User: A strand-borne histidine sits among helices and loops at this site on the Burkholderiales phosphotransferase system mannitol/fructose-specific IIA domain (Ntr-type). What does a nanobody need there?

Target: MNRVASILSPERIRIDLAVSAKNQVFDDAARLFVPNDGMEPTRVVASLAARESLGSTGLGQGVAIPHARVKGLRQAIAAFIRLCPPISFDAPDGKPVSEMLIVLVPEQATEDHLQMLAEAAEMFNDRRFRDHLRDQNDAAGVYRAFADWPMIAA

Starting nanobody: QWQLVESGGGLVQAGGSLRLSCTASGFTVIKVLMGWYRQTAGNEREWVAFIDSRGNTSYADSVEGRFTISRDNAKNTVYLQMNSLKPEDTAVYYCAALRLDREEIDFTNYWGQGTPVTVSS

Folding the sequences together gives this model.
């Protein structure tokens, strides 16, 4: 199981979310993390918004990896959101974003957390992965798509 | 410290070819996502091609079959081979890298200064 799949779970996967702006997405993302210890939704929203204000976390091609360091978080955790319709995200190719992996890391983040972001970016750059992910119609299918992506040593 | 320097742009006739180069300093191109964007006056940057750390490539529909991205790790350089050029390929071409930041546990898009390409009819 790759690093990304180890911090994701089906209960943190939302499909067919309808929102019109980044801030609405961050509000919905924060609610996906609420069952976890030490997480305050307003802190999650503020942390994601603060990082996004430094520059878009969009990768182009309809995908983004919003991420932030969050005070009080003990372990890295991720959520996945598919939007219907896609929204403007200031991505480098000017295209709207429909899929995102939201990654929260502890304030005292480590090299392993950087490798999680790197792996997520590699997954989303893989056209075969993006196509396979978009074919999945429920949380279990999306989770399996992440879990099945081969981790390449290096 | 980190720099991307593009070269190889110029004037070419429609149907011709050009090879753009992007040389990195301060980091190793094999360890990052590298790509090319292009921009015409008054428009947003358009994605052209990416190459990832494993060598997987992807292209925009408008250039697929005509453009090829490749990497020479020994020279720390990424190339864009542009064949069958059309007037609508006229643009400033930017090299881009997805930079990982160890201190901030972050990534950001990093850009070169651009190299102009003009395709005349």
């Amino acid at each position: 199981m790759n690093r990304v799949a180890s911090i994701l779970s089906p209960e943190r996967i939302r499909i067919d979310l309808a929102v019109s702006a980044k801030n609405q997405v961050f509000d919905d993302a924060a609610r996906l993390f609420v069952p976890n210890d030490g997480m305050e939704p307003t802190r999650v929203v503020a942390s994601l918004a603060a990082r996004e204000s430094l520059g878009s976390t969009g990768l182009g091609q309809g995908v983004a990896i919003p991420h932030a360091r969050v005070k009080g978080l003990r372990q890295a955790i991720a959520a996945f959101i598919r939007l219907c319709p896609p929204i403007s995200f200031d991505a480098p190719d000017g295209k709207p974003v429909s899929e995102m992996l939201i990654v929260l890391v502890p304030e005292q983040a480590t090299e392993d957390h950087l490798q999680m972001l790197a792996e997520a970016a590699e997954m989303f750059n893989d056209r075969r992965f993006r196509d396979h992910l978009r074919d999945q119609n429920d949380a279990a299918g999306v989770y399996r798509a992440f879990a099945d992506w081969p981790m390449i040593a290096a | 410290q980190w720099q991307l320097v593009e070269s190889g742009g110029g004037l070419v006739q429609a149907g011709g070819s050009l090879r753009l180069s992007c040389t990195a300093s301060g980091f190793t191109v094999i360890k990052v996502l590298m790509g090319w964007y292009r921009q015409t006056a008054g428009n947003e940057r358009e994605w052209v091609a990416f190459i990832d750390s494993r060598g997987n490539t992807s292209y925009a529909d408008s250039v697929e079959g005509r453009f090829t991205i490749s990497r020479d790790n020994a020279k720390n350089t990424v190339y864009l081979q542009m064949n069958s050029l059309k007037p609508e390929d006229t643009a400033v071409y930017y090299c881009a890298a997805l930079r990982l930041d160890r201190e901030e546990i972050d990534f950001t898009n990093y850009w070169g200064q651009g190299t102009p390409v003009t395709v005349s009819s």

Expert: Comparing mutants offers clues, though no binder here has been made or tested: structures and outcomes are all computed. Numbering runs sequentially along each chain, without an antibody scheme. Substitutions are always in the binder.

User: In CDR1, Val29 has no steady contact. In CDR3, Phe107 rests against target Leu59, Ile65 and His67, its backbone hydrogen-bonding to Arg51. Is predicted binding enhanced by p.Val29Gly/p.Phe107Leu?

Expert: Yes, greatly, and this mutant becomes the baseline. Leu107 nestles against target His67 and Leu117, its backbone bonding to both Arg51 and His67. Binder Val32, Ser58 and Asp61 gain contacts with target Ala118, Asn125 and Arg127, respectively. Leucine may seat the loop better, although Gly29 could contribute.

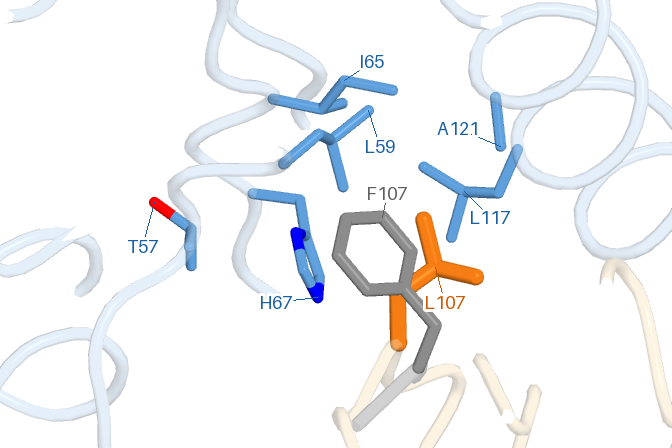
Substitution p.Phe107Leu near target His67 and Leu117, with the old side chain gray, the new orange and the target blue. In every panel, a dashed line is a polar contact in that particular model; the discussion ignores those that don't recur across predictions.

User: Neither Lys31 nor Arg99 steadily touches the target. Rate p.Lys31Leu/p.Arg99Asp: helps, hurts, or neutral?

Expert: It helps predicted binding, and both substitutions join the baseline. Neither new residue makes steady contact, so the contacts leave this gain unexplained.

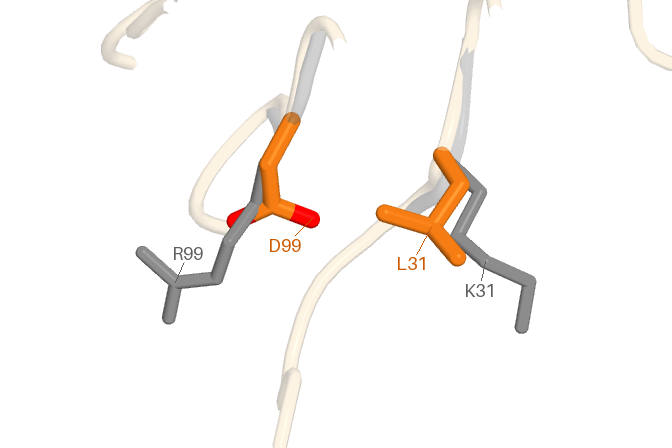
Substitutions p.Lys31Leu/p.Arg99Asp, with no target residue close enough to draw.

User: Asp52 lies against the target's like-charged Glu122, and Glu103 grazes Arg69. Which way does p.Asp52Met/p.Glu103Arg shift affinity?

Expert: Downward; predicted affinity drops. Met52 contacts target Glu122, Asn125 and Asp126, while Arg103 grazes Arg69. Binder Ser58 loses a hydrogen bond to Asn125. One charge repulsion may simply replace another.

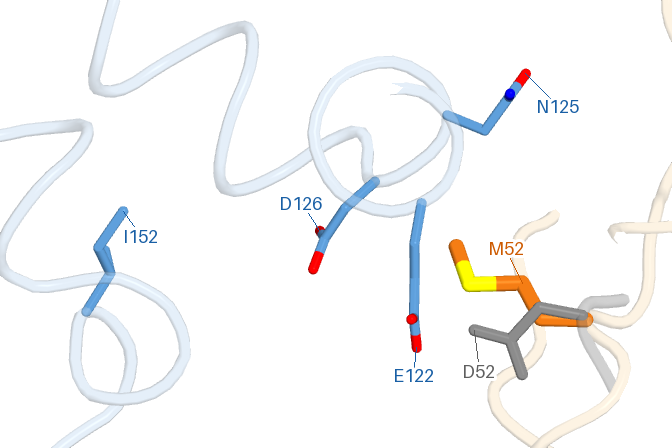
Substitution p.Asp52Met near target Glu122, Asn125 and Asp126.

User: Ile30 brushes target Gln115, and Leu33 leans on Asn125. What happens to affinity with p.Ile30Phe/p.Leu33Arg?

Expert: Modelled affinity falls. Phe30 skims target Ala118, while Arg33 keeps the Asn125 contact and hydrogen-bonds to Leu59's backbone. Accommodating a long, charged side chain may cost more than that bond returns.

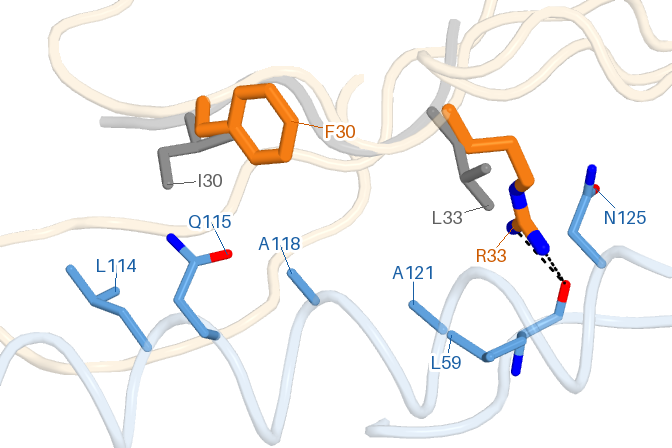
Substitutions p.Ile30Phe/p.Leu33Arg near target Leu59, Ala118 and Asn125.

User: Leu33 meets target Asn125, and Leu107 engages Arg51, His67 and Leu117. Is binding enhanced by p.Leu33Ile/p.Leu107Lys?

Expert: No, predicted binding is greatly diminished, and no reliable bound arrangement emerges. Burying lysine's charge near target Leu117 could be costly, but Ile33 may share the blame.

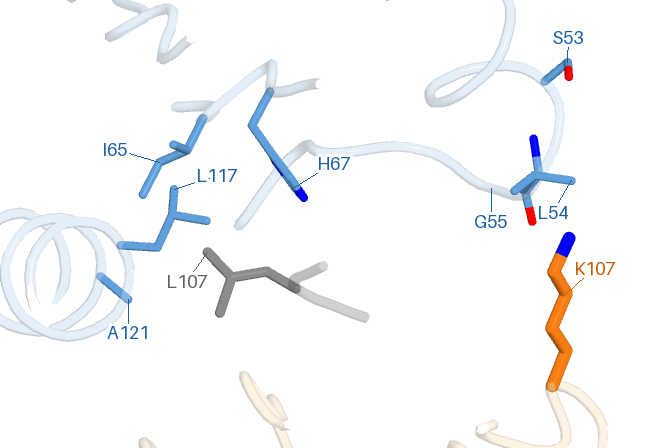
Substitution p.Leu107Lys overlaid on the baseline pose, near target Ile65, His67 and Leu117.

User: Ile30 grazes target Gln115, while Ile105 sits against Arg69, Ala109 and Leu114. How does p.Ile30Gln/p.Ile105Asn rate?

Expert: It hurts predicted binding. Gln30 hydrogen-bonds to Gln115, and Asn105 keeps isoleucine's partners, adding the target's Val105. However, binder Leu100 loses target Ala118, and Leu107 no longer packs against His67. A polar residue may unsettle this hydrophobic stretch of CDR3.

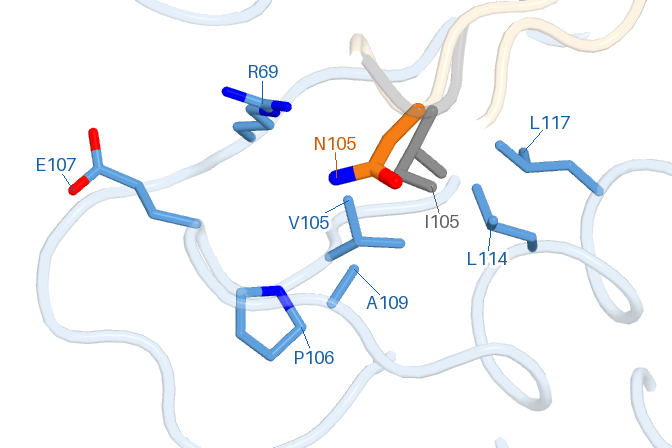
Substitution p.Ile105Asn near target Arg69, Val105, Ala109 and Leu114.

User: Leu33 rests on target Asn125, which Phe50 only brushes. Predict how p.Leu33Ile/p.Phe50Tyr shifts affinity.

Expert: Sharply downward, the prediction says. Ile33 retains Asn125, Tyr50 hydrogen-bonds to target Leu59's backbone, and binder Glu44 loses target Gly94. These modest changes do not explain so large a drop.

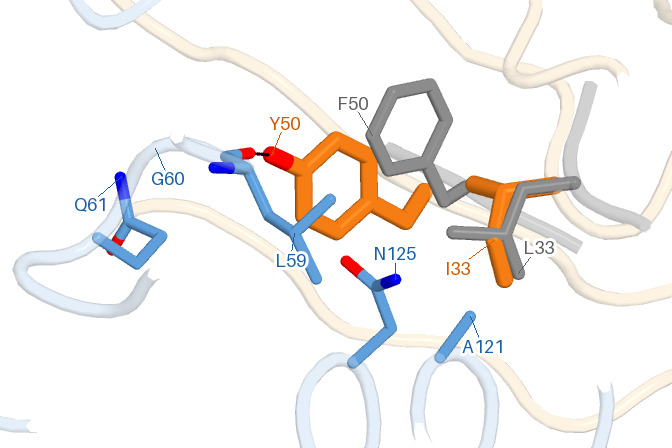
Substitutions p.Leu33Ile/p.Phe50Tyr near target Leu59, Gln61 and Asn125.

User: Leu33 contacts target Asn125, and Asn109 hydrogen-bonds to Gly58's backbone. What happens with p.Leu33Ser/p.Asn109His?

Expert: Computed affinity falls. Ser33 hardly reaches Asn125, and His109 trades the hydrogen bond for contact with target Leu59 and Pro92. Either loss could matter.

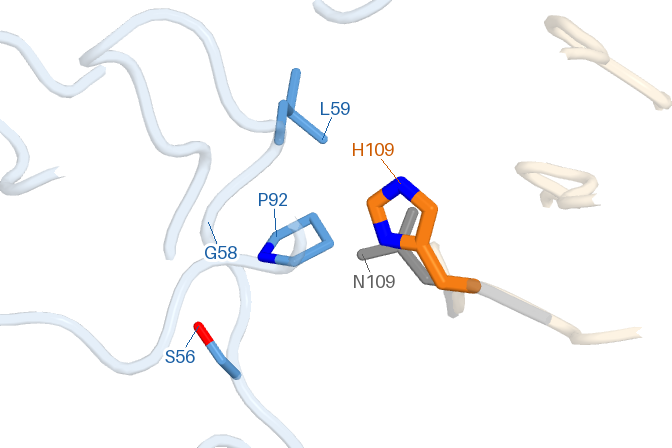
Substitution p.Asn109His near target Gly58, Leu59 and Pro92.

User: Ile30 skims target Gln115, and Val32 covers Ala118. Does p.Ile30Trp/p.Val32Leu enhance binding?

Expert: No, predicted binding is essentially unaltered, so the baseline stays. Trp30 spreads over target Leu114, Gln115 and Ala118, and Leu32 keeps Ala118. Extra bulk against this helix apparently adds little.

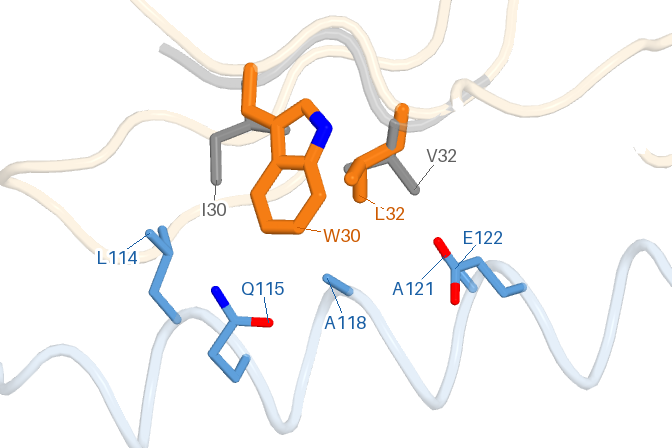
Substitutions p.Ile30Trp/p.Val32Leu near target Leu114, Gln115 and Ala118.

User: Val32 touches target Ala118, while Asp106 salt-bridges to Arg51 and hydrogen-bonds to His67. Rate p.Val32Tyr/p.Asp106Leu.

Expert: It hurts predicted binding severely. The binder cannot be placed with confidence, so its contacts are unknown. Tyrosine may crowd the helix, or leucine may suit the polar surroundings of Arg51 poorly.

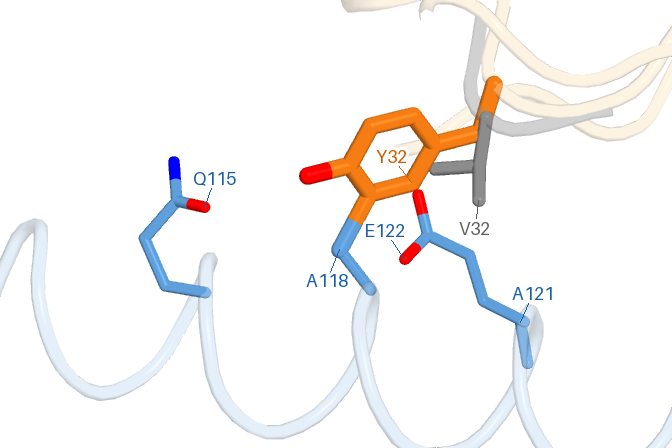
Substitution p.Val32Tyr near target Ala118, Ala121 and Glu122.

User: Leu98 meets target Leu59, and Leu100 spans Leu114, Leu117 and Ala118. Which way does p.Leu98Ile/p.Leu100Asp move affinity?

Expert: Downward; expected affinity drops steeply. Ile98 scarcely reaches Leu59, Asp100 keeps only Leu114, and binder Glu104 loses its salt bridge to target Arg69. Altered branching and a charge on a hydrophobic patch plausibly loosen the loop's fit.

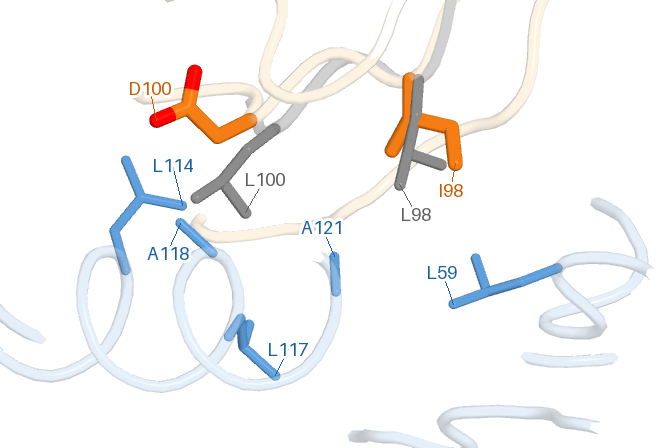
Substitutions p.Leu98Ile/p.Leu100Asp near target Leu59, Leu114 and Leu117.

User: Arg54 grazes target Glu122, and Asp106 bonds with Arg51 and His67. What happens when p.Arg54Leu/p.Asp106Thr is introduced?

Expert: Predicted affinity rises, and both substitutions enter the baseline. Leu54 still only grazes Glu122. Thr106 lies against Arg51 without the salt bridge or the His67 bond, so both appear dispensable. The contacts do not reveal why the pair helps.

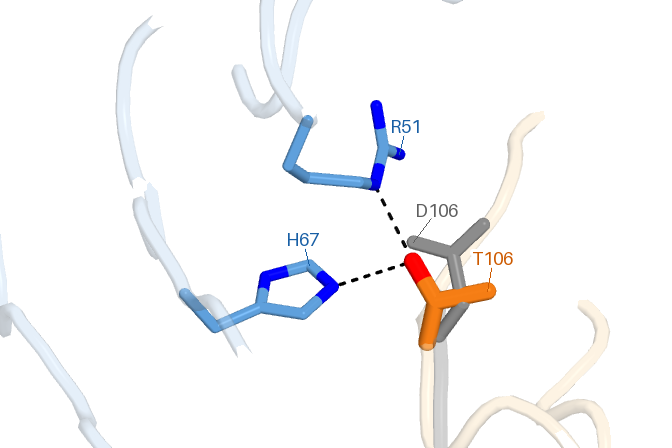
Substitution p.Asp106Thr near target Arg51 and His67.

User: Val32 and Leu33 rest on target Ala118 and Asn125, respectively. Is binding enhanced by p.Val32Gly/p.Leu33Asn?

Expert: No, modelled binding is greatly diminished. Asn33 hydrogen-bonds to Asn125, but Gly32 makes no steady contact, and binder Asp52 and Ser58 lose their packing on target Glu122 and Asn125. The hydrophobic pair probably helps seat neighbouring CDR2.

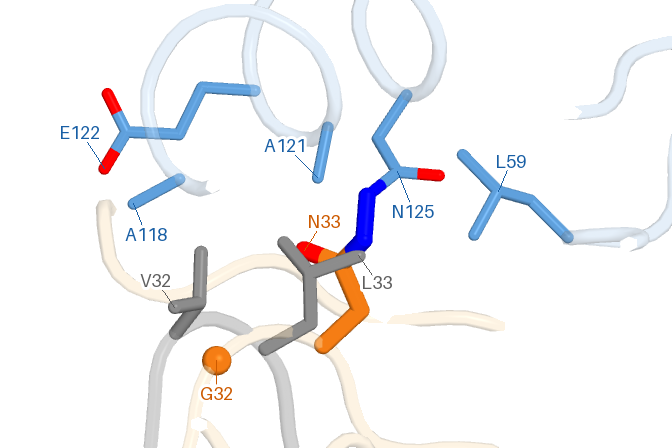
Substitutions p.Val32Gly/p.Leu33Asn near target Ala118 and Asn125.

User: Leu107 fits against target Ile65, His67 and Leu117, while Asn109 bonds to Gly58's backbone. Does p.Leu107Asn/p.Asn109Glu help, hurt, or neither?

Expert: It hurts predicted binding badly, leaving no trustworthy pose. Losing leucine's hydrophobic surface, asparagine's hydrogen-bond donor, or both could be responsible.

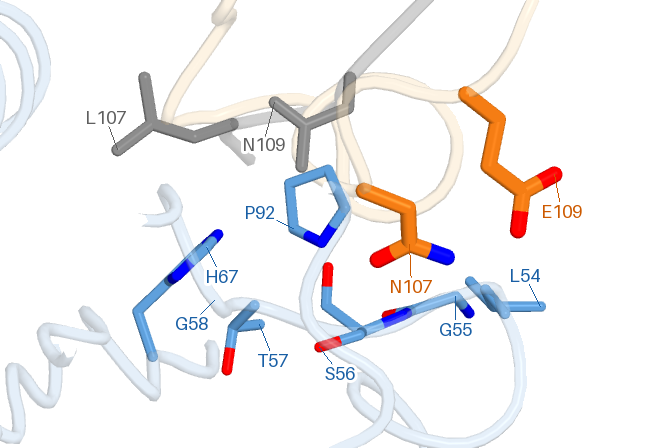
Substitutions p.Leu107Asn/p.Asn109Glu overlaid on the baseline pose, near target Gly58 and His67.

User: Leu33 touches target Asn125, and Leu100 covers Leu114, Leu117 and Ala118. Predict the direction for p.Leu33Met/p.Leu100Val.

Expert: Downward; affinity is expected to drop. Both positions keep their partners, and Met33 adds target Ala121, but binder Ser58 and Asn109 lose their bonds to the target backbone. Shape seems to matter beyond hydrophobicity alone.

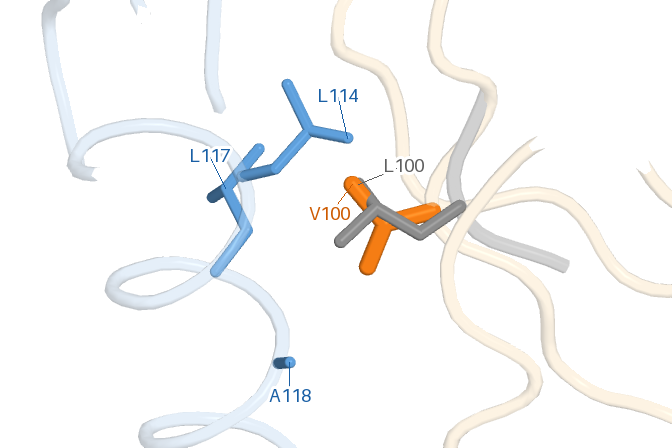
Substitution p.Leu100Val near target Leu114, Leu117 and Ala118.

User: Asp52 abuts target Glu122, and Ile105 contacts Arg69, Ala109 and Leu114. What does p.Asp52Ser/p.Ile105Val do to affinity?

Expert: Predicted affinity holds steady, and the baseline stays. Ser52 replaces the like-charge pairing with a hydrogen bond, and binder Val105 keeps the same partners. The effects may be small or may cancel.

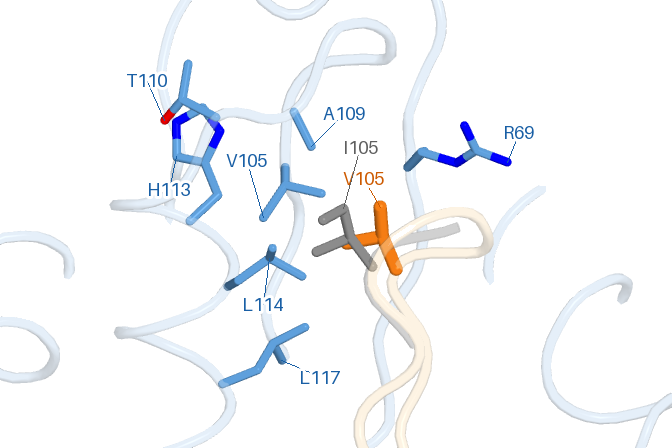
Substitution p.Ile105Val near target Arg69, Ala109 and Leu114.

User: Ile30 brushes target Leu114 and Gln115, and Asp52 adjoins Glu122. Is binding enhanced by p.Ile30Tyr/p.Asp52Ser?

Expert: No, computed binding is essentially unaltered, and neither substitution is kept. Tyr30 reaches target Ala118, while binder Ser52 and Asn56 hydrogen-bond to Glu122. Relieving that repulsion again seems to offer little.

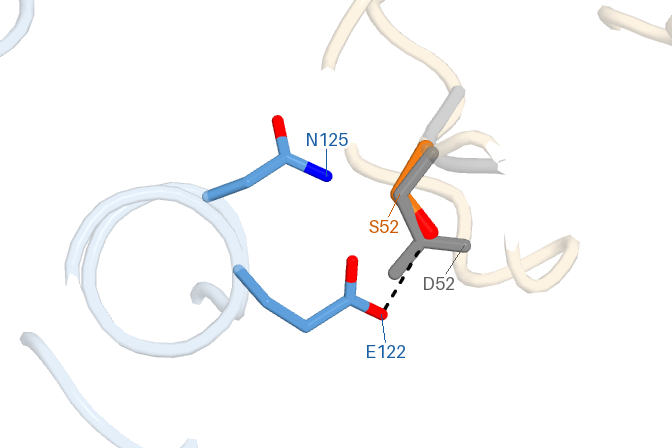
Substitution p.Asp52Ser near target Glu122 and Asn125.

User: Which design ranks highest overall?

Expert: The one carrying p.Val29Gly/p.Lys31Leu/p.Arg54Leu/p.Arg99Asp/p.Asp106Thr/p.Phe107Leu. It is predicted to bind far better than the starting nanobody, with a confidently modelled interface.

Its sequence: QWQLVESGGGLVQAGGSLRLSCTASGFTGILVLMGWYRQTAGNEREWVAFIDSLGNTSYADSVEGRFTISRDNAKNTVYLQMNSLKPEDTAVYYCAALDLDREEITLTNYWGQGTPVTVSS

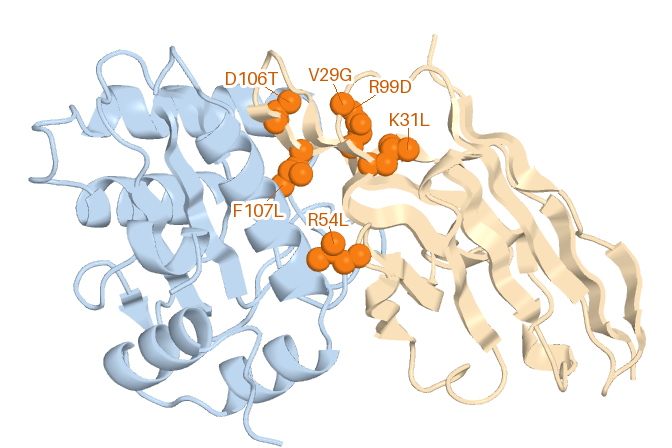
The whole complex, with the target pale blue, the binder pale orange and side chains differing from the start as orange spheres.

User: What does this target want from a binder?

Expert: The predictions favor aliphatic side chains in CDR3: Leu107 against target Ile65, His67 and Leu117, Leu98 on Leu59, Leu100 across Leu114, Leu117 and Ala118, and isoleucine or valine at binder position 105. In CDR1, they favor Val32 or Leu32 on target Ala118, and Leu33 on Asn125.

Around that core, the favored design sets Thr106 against target Arg51 and bonds Asn109 to Gly58's backbone. Salt bridges join binder Asp61 and Glu64 to target Arg127, Arg102 to Glu111, and Glu104 to Arg69.

The predictions disfavor polar or charged side chains at binder positions 100, 105 and 107, glycine or tyrosine at 32, and every tried replacement of Leu33, while extra bulk at 30 brings no evident gain. Because the substitutions come in pairs, each single-position preference remains an inference.